Mutational analysis of a minibinder against a Niastella DUF6968 domain-containing protein

The target was a DUF6968 domain-containing protein from Niastella.

Target sequence: MRTYIAERTLYLKNADEEVKEVNLGIGQPYYREEGNWACPIQLIGLFENLSDVPGEDSFQALMLAQNLARTLLNALVEKGWSVYCFEDKEVDVDTLFKVGI

Starting binder sequence: MSLKEKLEELKEAYKEFEGSTKFYELVPEIGLSDDFKEYKDEYIKELKEIIDDSDLIKDILQIWEFFLQ

The two are predicted to dock like this:
Amino acid sequence: MRTYIAERTLYLKNADEEVKEVNLGIGQPYYREEGNWACPIQLIGLFENLSDVPGEDSFQALMLAQNLARTLLNALVEKGWSVYCFEDKEVDVDTLFKVGI
Amino acid sequence: MSLKEKLEELKEAYKEFEGSTKFYELVPEIGLSDDFKEYKDEYIKELKEIIDDSDLIKDILQIWEFFLQ
């Protein structure tokens, strides 16, 4: 189940001026035979083949997958990275995940 | 803050993995820590004993390796 329902490109710059182009993707939540739900997530350019994020229902799986992306990006900022939604427009990570953005 | 305390915290969070943000918040917290830089092999060994999902272990290891750079 690798259908992505939302994607965006981010540009991450570290303290050494290295820039990584990162594709953030959130997929459609789906029901699993284990009896729970899962939501695909990708952060291509940083991590490969991240496991789908489990949840008790489709709503929770979707929210937890978004939270994982937010948490990993915030950890990169803590390590000194900056996040840009365009090459010259730095953004706050938590703002990317607020309702209405 | 100690190695043992962080691993126990991770183990407890893994028990609630499917209903909580706590597990995924602890993963990068450990990877960013100076303690992890010094005791990487011990953390990896204990991770494999705590978690029985090989794909999840692979995810955590790639995240931790990225933060060691």
């Amino acid at each position: 189940m690798r259908t992505y329902i939302a994607e965006r490109t981010l540009y991450l710059k570290n303290a050494d001026e290295e820039v990584k182009e990162v594709n953030l993707g959130i997929g459609q939540p789906y029901y699993r035979e284990e009896g729970n739900w899962a939501c695909p997530i990708q952060l291509i350019g940083l991590f490969e083949n991240l496991s789908d994020v489990p949840g008790e229902d489709s709503f929770q799986a979707l929210m937890l997958a978004q939270n994982l992306a937010r948490t990993l990006l915030n950890a990169l900022v803590e390590k000194g990275w900056s996040v840009y939604c365009f090459e010259d427009k730095e953004v706050d990570v938590d703002t990317l995940f607020k309702v209405g953005i | 803050m100690s190695l043992k305390e962080k691993l126990e915290e991770l183990k407890e969070a893994y028990k609630e993995f499917e209903g909580s943000t706590k597990f995924y918040e602890l993963v990068p917290e450990i990877g960013l820590s100076d303690d992890f830089k010094e005791y990487k092999d011990e953390y990896i060994k204990e991770l494999k004993e705590i978690i029985d999902d090989s794909d999840l272990i692979k995810d955590i290891l790639q995240i931790w390796e990225f933060f060691l750079q």

All structures, and all judgements of whether a mutation strengthened, weakened or maintained binding, came from computation rather than measurement.

1. In terms of predicted binding, p.Ala13Leu/p.Leu26Met/p.Asp52Pro made the binder inferior to the starting design. These positions, in helix 1, helix 2 and a loop respectively, had no persistent contact with the target before or after mutation. Elsewhere, binder Phe17 lost its packing against target Pro54, and binder Glu18 its hydrogen bond to target Asn36. This suggested an indirect effect on the binder's shape or placement, although no single mutation could be blamed.

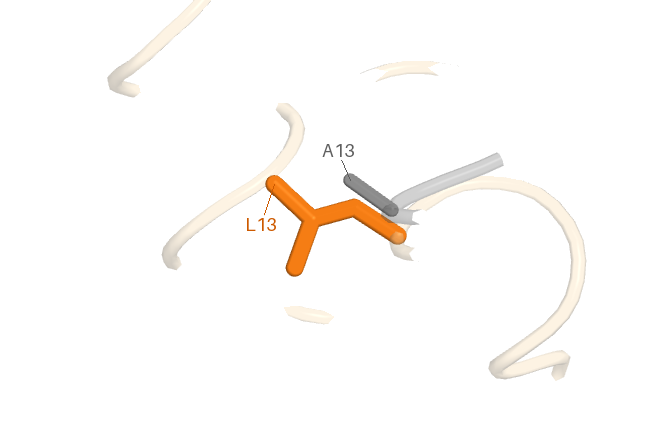
The site of p.Ala13Leu, with the old side chain in gray and the new in orange; target residues, otherwise blue, are too distant to be drawn. Here and below, any dashes link polar atoms that lie close in one sampled model; a bond that most other predictions lack is treated as absent in the text.

2. On computational assessment, p.Trp64Leu seemed to hurt binding. Neither side chain at this helix 4 position engaged the target steadily, so the contacts did not explain the result. The large indole ring may have supported the binder's own fold in a way that leucine could not.

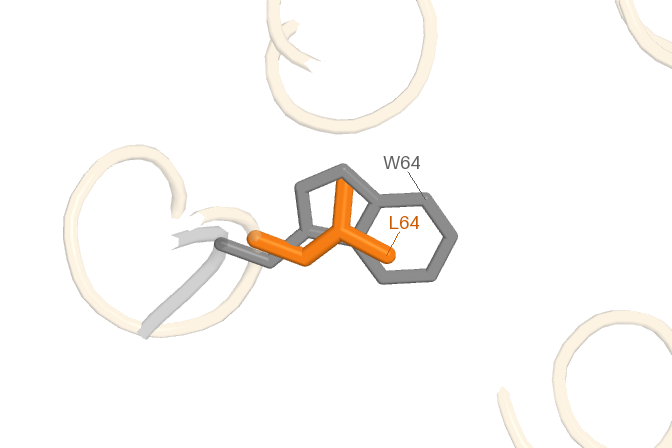
The site of p.Trp64Leu, with no target residue near enough to be shown.

3. According to the model, p.Phe17His/p.Tyr24Ile/p.Glu25Leu likely diminished binding. In a binder loop, Phe17 had rested on target Pro54, whereas histidine only grazed Pro54, Gly55, Glu56 and Gln60. In helix 2, Ile24 kept the contact with target Leu68 and added Leu64, while Leu25 packed against target Thr71, which glutamate had merely brushed. The hydrogen bond from binder Glu18 to target Asn36 disappeared. The added hydrophobic contacts apparently did not offset the costs of the combination.

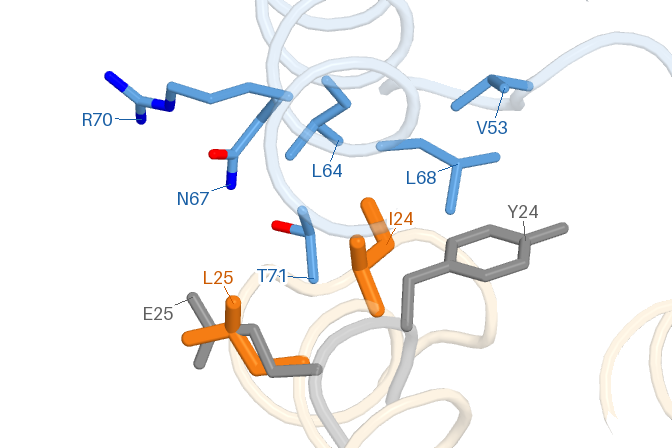
Mutations p.Tyr24Ile/p.Glu25Leu beside target Val53, Leu64, Asn67, Leu68, Arg70 and Thr71.

4. With p.Phe67Ile, predicted binding stayed about the same, and the mutation was not adopted. In helix 4, the phenylalanine had lain against target Ala75 and Leu76, with its backbone hydrogen-bonded to Lys79. Isoleucine exchanged these interactions for packing against target Lys79, which suggested that an aromatic ring was not essential here.

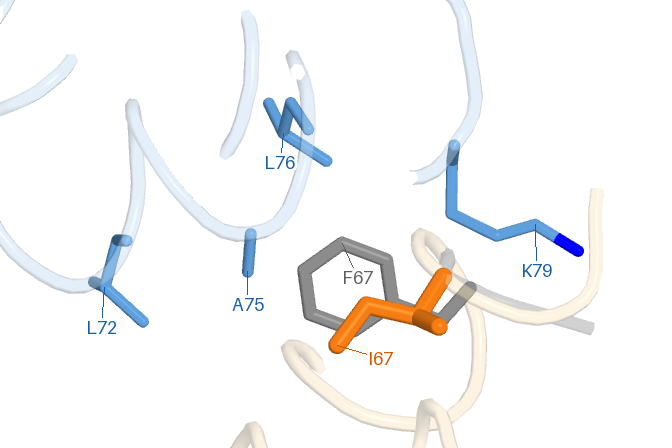
Mutation p.Phe67Ile with target Leu72, Ala75, Leu76 and Lys79.

5. The combination p.Gly19Ala/p.Leu56Lys/p.Phe66Met was predicted to give a weaker binder than the starting design, still the best so far. Loop position 19 lost a faint contact with target Gln60, and position 56 in helix 4 remained peripheral. Further along that helix, Met66 retained the phenylalanine's contacts with target Leu46, Phe47 and Trp81 but not Leu76. Binder Glu18 also lost its bond to target Asn36. A broad ring may have filled the hydrophobic patch better than a flexible chain, but p.Phe66Met was not tested alone.

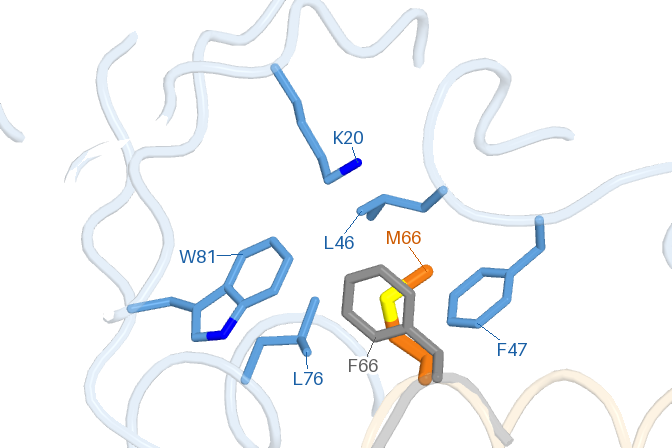
Mutation p.Phe66Met among target Lys20, Leu46, Phe47, Leu76 and Trp81.

6. In the calculations, p.Pro28Ala appeared to help binding, and this variant became the best design so far. The proline in helix 2 had packed against target Leu72, whereas alanine only skimmed Thr71 and Ala75. However, binder Phe17 gained contact with target Leu64 and binder Thr21 formed a hydrogen bond to target Asn67, although binder Glu18 lost its bond to target Asn36. Because proline cannot donate a backbone hydrogen bond, alanine may have allowed a more regular helix that seated its neighbours better.

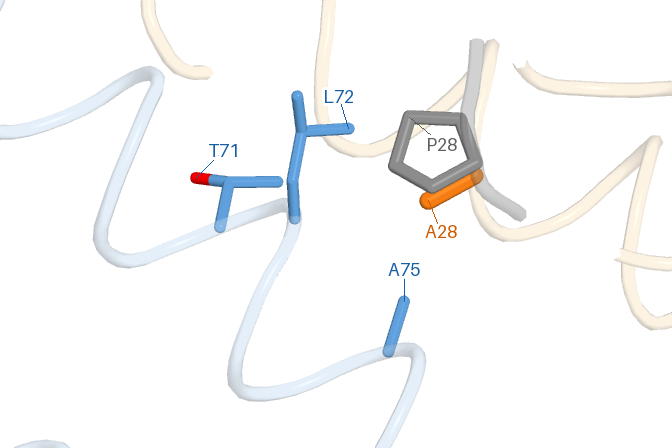
Mutation p.Pro28Ala facing target Thr71, Leu72 and Ala75.

7. The model indicated that p.Thr21Asn/p.Leu26Met/p.Asp59Asn likely diminished binding greatly. In helix 2, Asn21 preserved the hydrogen bond to target Asn67 without the accompanying packing, and Met26 stayed clear of the target. In helix 4, Asp59 had hydrogen-bonded to both the backbone and side chain of target Ser51; asparagine lost the side-chain bond and the packing against Leu50. New salt bridges from binder Asp53 and Asp55 to target Arg32 did not rescue the variant. The weakened hold on the target loop was a plausible cause, though not isolated here.

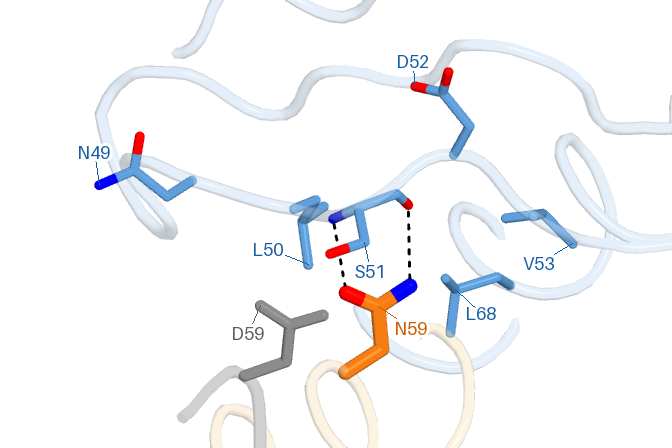
Mutation p.Asp59Asn near target Asn49, Leu50, Ser51, Asp52, Val53 and Leu68.

8. With p.Leu32Lys, computed binding went down. Like leucine, the lysine in helix 2 lay against target Ala75, Glu78 and Lys79, and it added a salt bridge to Glu78. Binder Phe67 meanwhile traded its backbone hydrogen bond to target Lys79 for packing. The salt bridge may not have repaid the cost of placing a charge in a partly nonpolar site beside another lysine.

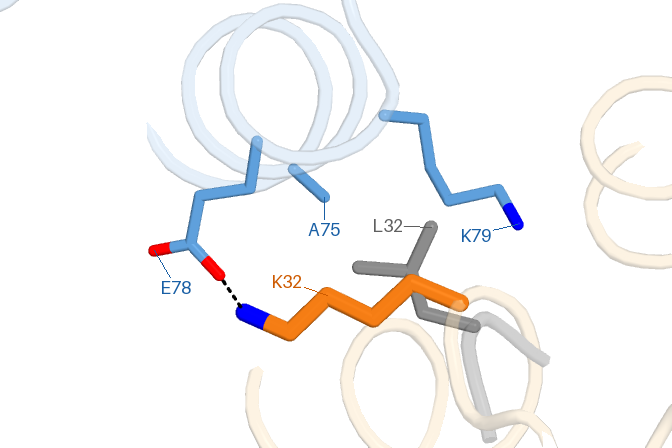
Mutation p.Leu32Lys alongside target Ala75, Glu78 and Lys79.

9. As regards modelled binding, p.Ile63Leu left the binder inferior to the best design so far. Both isomers, in helix 4, contacted target Phe47 and Leu72, and the only loss was between binder Phe66 and target Lys20. The contacts thus explained little, although the β-branched shape of isoleucine may have fitted this surface more closely.

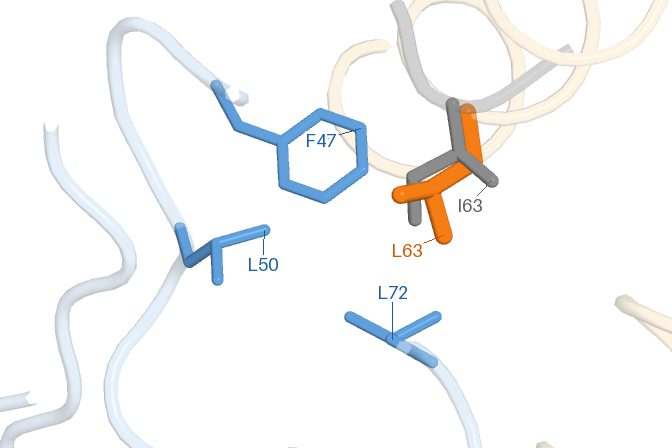
Mutation p.Ile63Leu with target Phe47, Leu50 and Leu72.

10. On evaluation, p.Thr21Val/p.Glu25Tyr/p.Ala28Ile seemed to hurt predicted binding severely. All three mutations lay in helix 2. Valine, lacking threonine's hydroxyl, gave up the hydrogen bond to target Asn67 and leaned on Leu64 instead. Binder Tyr25 made only glancing contacts, while Ile28 pressed against target Thr71 and Leu72. Binder Phe17 and Leu32 lost contact with target Leu64 and Glu78, respectively. The missing hydrogen bond, the renewed bulk at position 28, or both could have contributed.

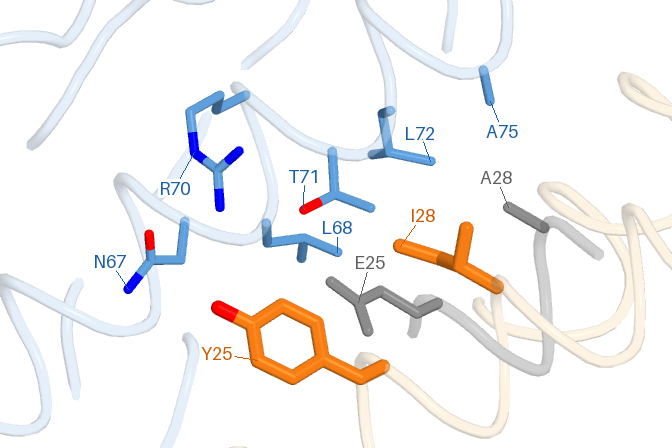
Mutations p.Glu25Tyr/p.Ala28Ile opposite target Asn67, Leu68, Arg70, Thr71, Leu72 and Ala75.

11. By the model's account, p.Phe17His/p.Tyr24Trp/p.Asp55Asn likely enhanced binding, and all three mutations were carried forward. Binder His17 no longer packed against target Pro54, but kept Leu64 and gained a hydrogen bond to Gln60, which a phenyl ring could not make. Binder Trp24 presented a larger aromatic face to target Leu68, while position 55 in helix 4 remained in slight contact with target Ser51. Credit could not be apportioned, and the presence of His17 in variant 3 suggested that any benefit from it depended on context.

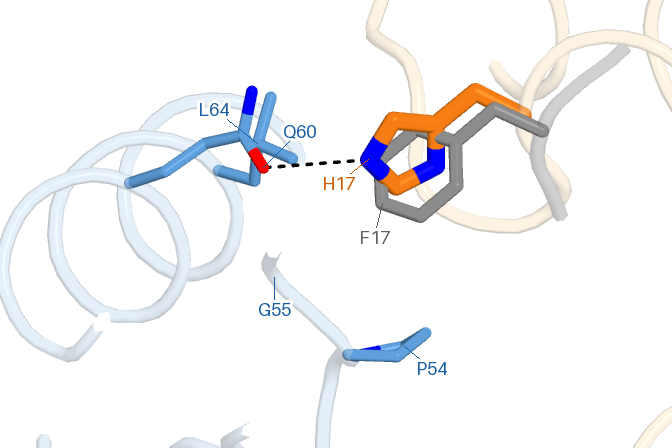
Mutation p.Phe17His beside target Pro54, Gly55, Gln60 and Leu64.

12. For p.Thr21Asn alone, expected binding held roughly steady, and threonine was retained. Asparagine maintained the hydrogen bond to target Asn67 and also packed against that residue. Either small polar side chain appeared adequate, making this mutation an unlikely sole cause of the decline in variant 7.

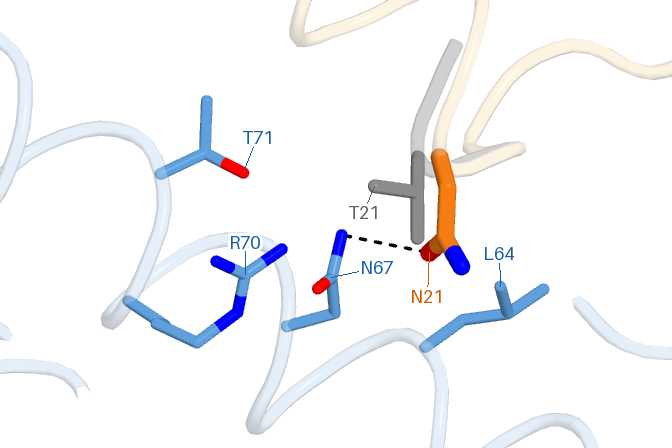
Mutation p.Thr21Asn with target Leu64, Asn67, Arg70 and Thr71.

13. In predicted affinity, p.Gln62Ile placed the binder below the best design so far. The glutamine in helix 4 had both packed against target Phe47 and hydrogen-bonded to the backbone of Glu48; isoleucine preserved only the packing. Binder Lys58 gained a bond to the backbone of target Asn49, but binder Glu18 and Phe66 parted from target Pro54 and Lys20, respectively. The backbone of this target loop seemed to need a polar partner at position 62.

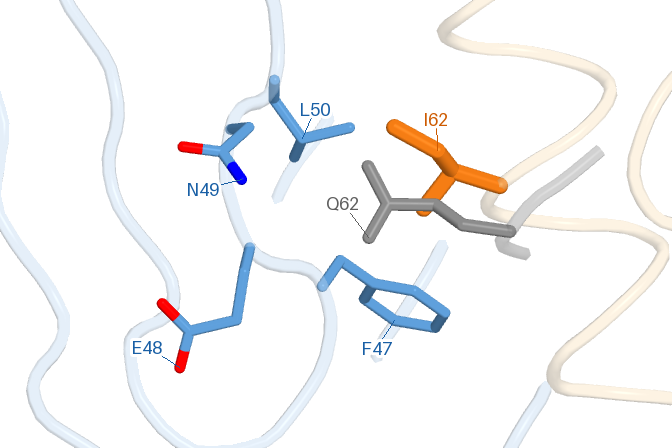
Mutation p.Gln62Ile next to target Phe47, Glu48, Asn49 and Leu50.

14. When modelled, p.Asp53Asn/p.Asn55Asp/p.Leu56Ile seemed to help binding, and the variant became the best design so far. It restored the original Asp55, in effect moving a negative charge from a binder loop into helix 4. Position 53 still made no lasting target contact, positions 55 and 56 still only brushed target Ser51, and binder Asp59 lost its packing against that serine while keeping its hydrogen bonds. The contacts did not account for the gain.

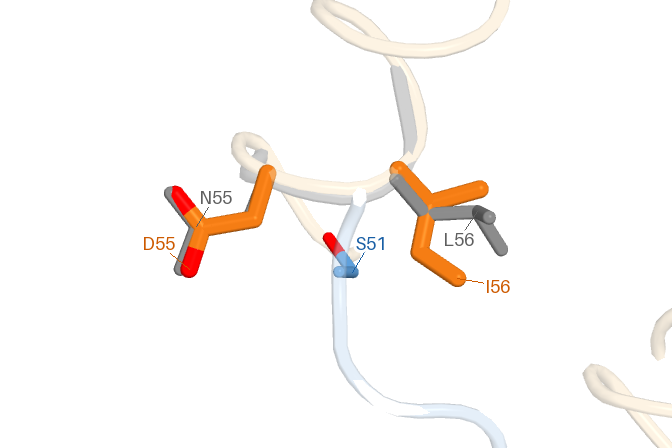
Mutations p.Asn55Asp/p.Leu56Ile near target Ser51.

15. Judging from the model, p.Ala13Leu/p.Thr21Asn/p.Asp59Asn likely caused a large loss of binding. Binder Leu13 remained away from the target and Asn21 reproduced threonine's contacts with target Asn67, but Asn59 again lacked the bond to the side chain of target Ser51. Binder His17 and Glu18 also left target Pro54. Gains elsewhere, including a hydrogen bond from binder His17 to target Gln60, did not compensate.

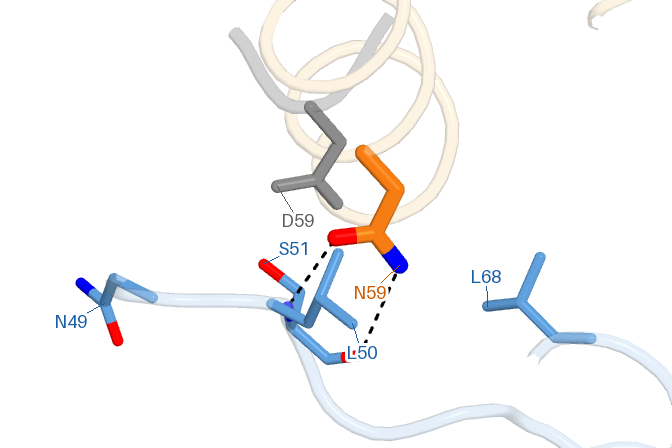
Mutation p.Asp59Asn with target Asn49, Leu50, Ser51 and Leu68.

16. With p.Thr21Asn/p.Asp59Asn/p.Gln62Ile, predicted binding fell steeply. Position 21 kept its contacts, whereas helix 4 lost its hydrogen bonds to the side chain of target Ser51 and the backbone of target Glu48. Binder Ile62 reached target Leu50 as well as Phe47, and binder His17 lost its packing against target Pro54 and Leu64. Extra nonpolar contact appeared to be a poor substitute for hydrogen bonding along this target loop.

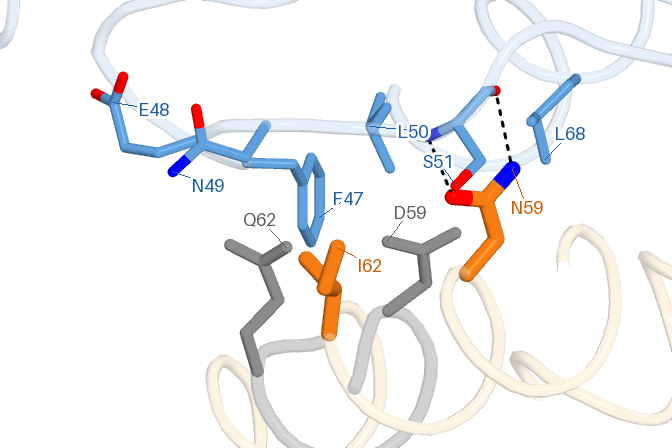
Mutations p.Asp59Asn/p.Gln62Ile beside target Phe47, Glu48, Asn49, Leu50, Ser51 and Leu68.

17. In terms of computed binding, p.Ser2Thr/p.Thr21Asn/p.Asp59Asn made the binder far inferior to the best design so far. Position 2, in the amino-terminal loop, had no stable target contact with either side chain, and Asn21 still engaged target Asn67. Binder Asn59 once more bonded only to the backbone of target Ser51. Its recurrence with different partners pointed to position 59, although each such variant had also carried Asn21.

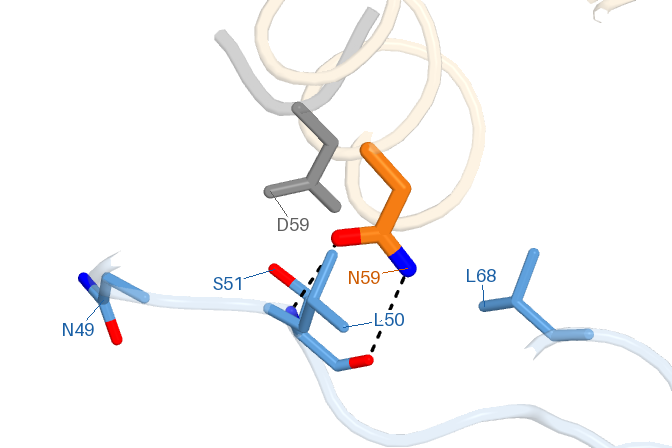
Mutation p.Asp59Asn facing target Asn49, Leu50, Ser51 and Leu68.

18. Assessed on its own, p.Asp59Asn seemed to hurt predicted binding severely. Asparagine packed against target Leu50 and Ser51 and kept the backbone hydrogen bond, but lost the bond to the serine side chain. Binder His17 and Glu18 again left target Pro54, and a salt bridge from binder Asp55 to target Arg32 did not compensate. This mutation was therefore sufficient for a large decline, presumably because a carboxylate accepts a hydrogen bond from a hydroxyl more strongly than a neutral amide of similar size.

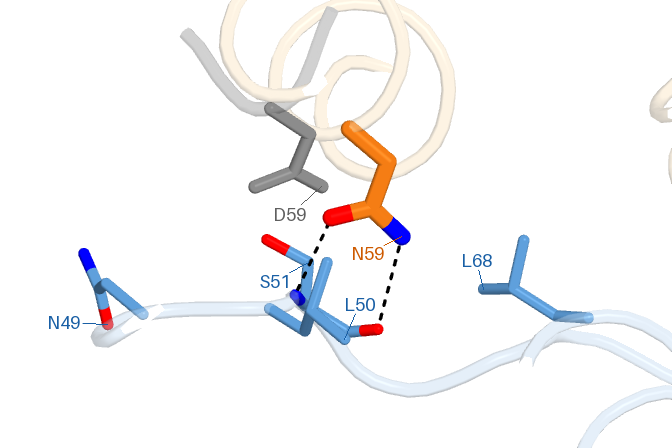
Mutation p.Asp59Asn among target Asn49, Leu50, Ser51 and Leu68.

The best design overall was variant 14, with the sequence: MSLKEKLEELKEAYKEHEGSTKFWELVAEIGLSDDFKEYKDEYIKELKEIIDNSDIIKDILQIWEFFLQ

It differed from the starting design by p.Phe17His/p.Tyr24Trp/p.Pro28Ala/p.Asp53Asn/p.Leu56Ile and was predicted to bind far better, through a confidently modelled interface.

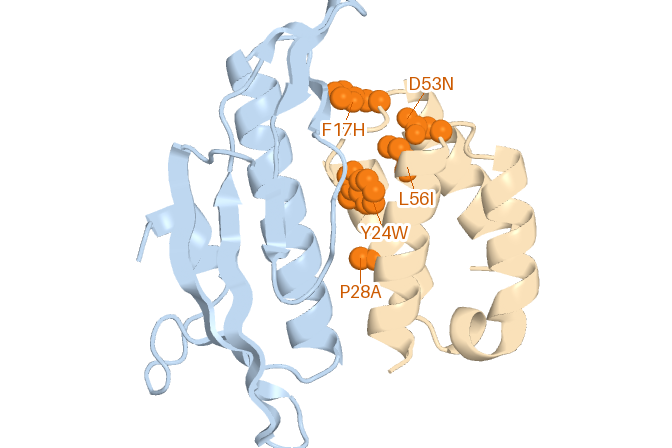
The final complex, with the target in pale blue, the binder in pale orange and the side chains that differ from the start as orange spheres.

Taken together, the predictions favored a binder that hydrogen-bonded to the target loop around Glu48 and Ser51 while covering the adjacent hydrophobic surface. In binder helix 4, the clearest preference was for aspartate at position 59, paired with target Ser51, supported by glutamine at 62 against the backbone of target Glu48. Isoleucine at 63 suited target Phe47 and Leu72. Phenylalanine at 66 spanned target Leu46, Phe47, Leu76 and Trp81, although its importance was not isolated, and position 67 accepted either phenylalanine or isoleucine.

In binder helix 2, the predictions favored a small hydrogen-bonding residue at 21 for target Asn67, alanine at 28, and leucine at 32 against target Ala75, Glu78 and Lys79. Tryptophan at 24 over target Leu68 and histidine at loop position 17, which rested on target Pro54 and Leu64 in the final design, were supported only as part of a combination, as were binder Asn53 and Ile56. The changes to avoid were, above all, an amide in place of the carboxylate at 59, followed by isoleucine at 62, lysine at 32, and leucine in place of Ile63 or Trp64, even though that tryptophan lay outside the interface.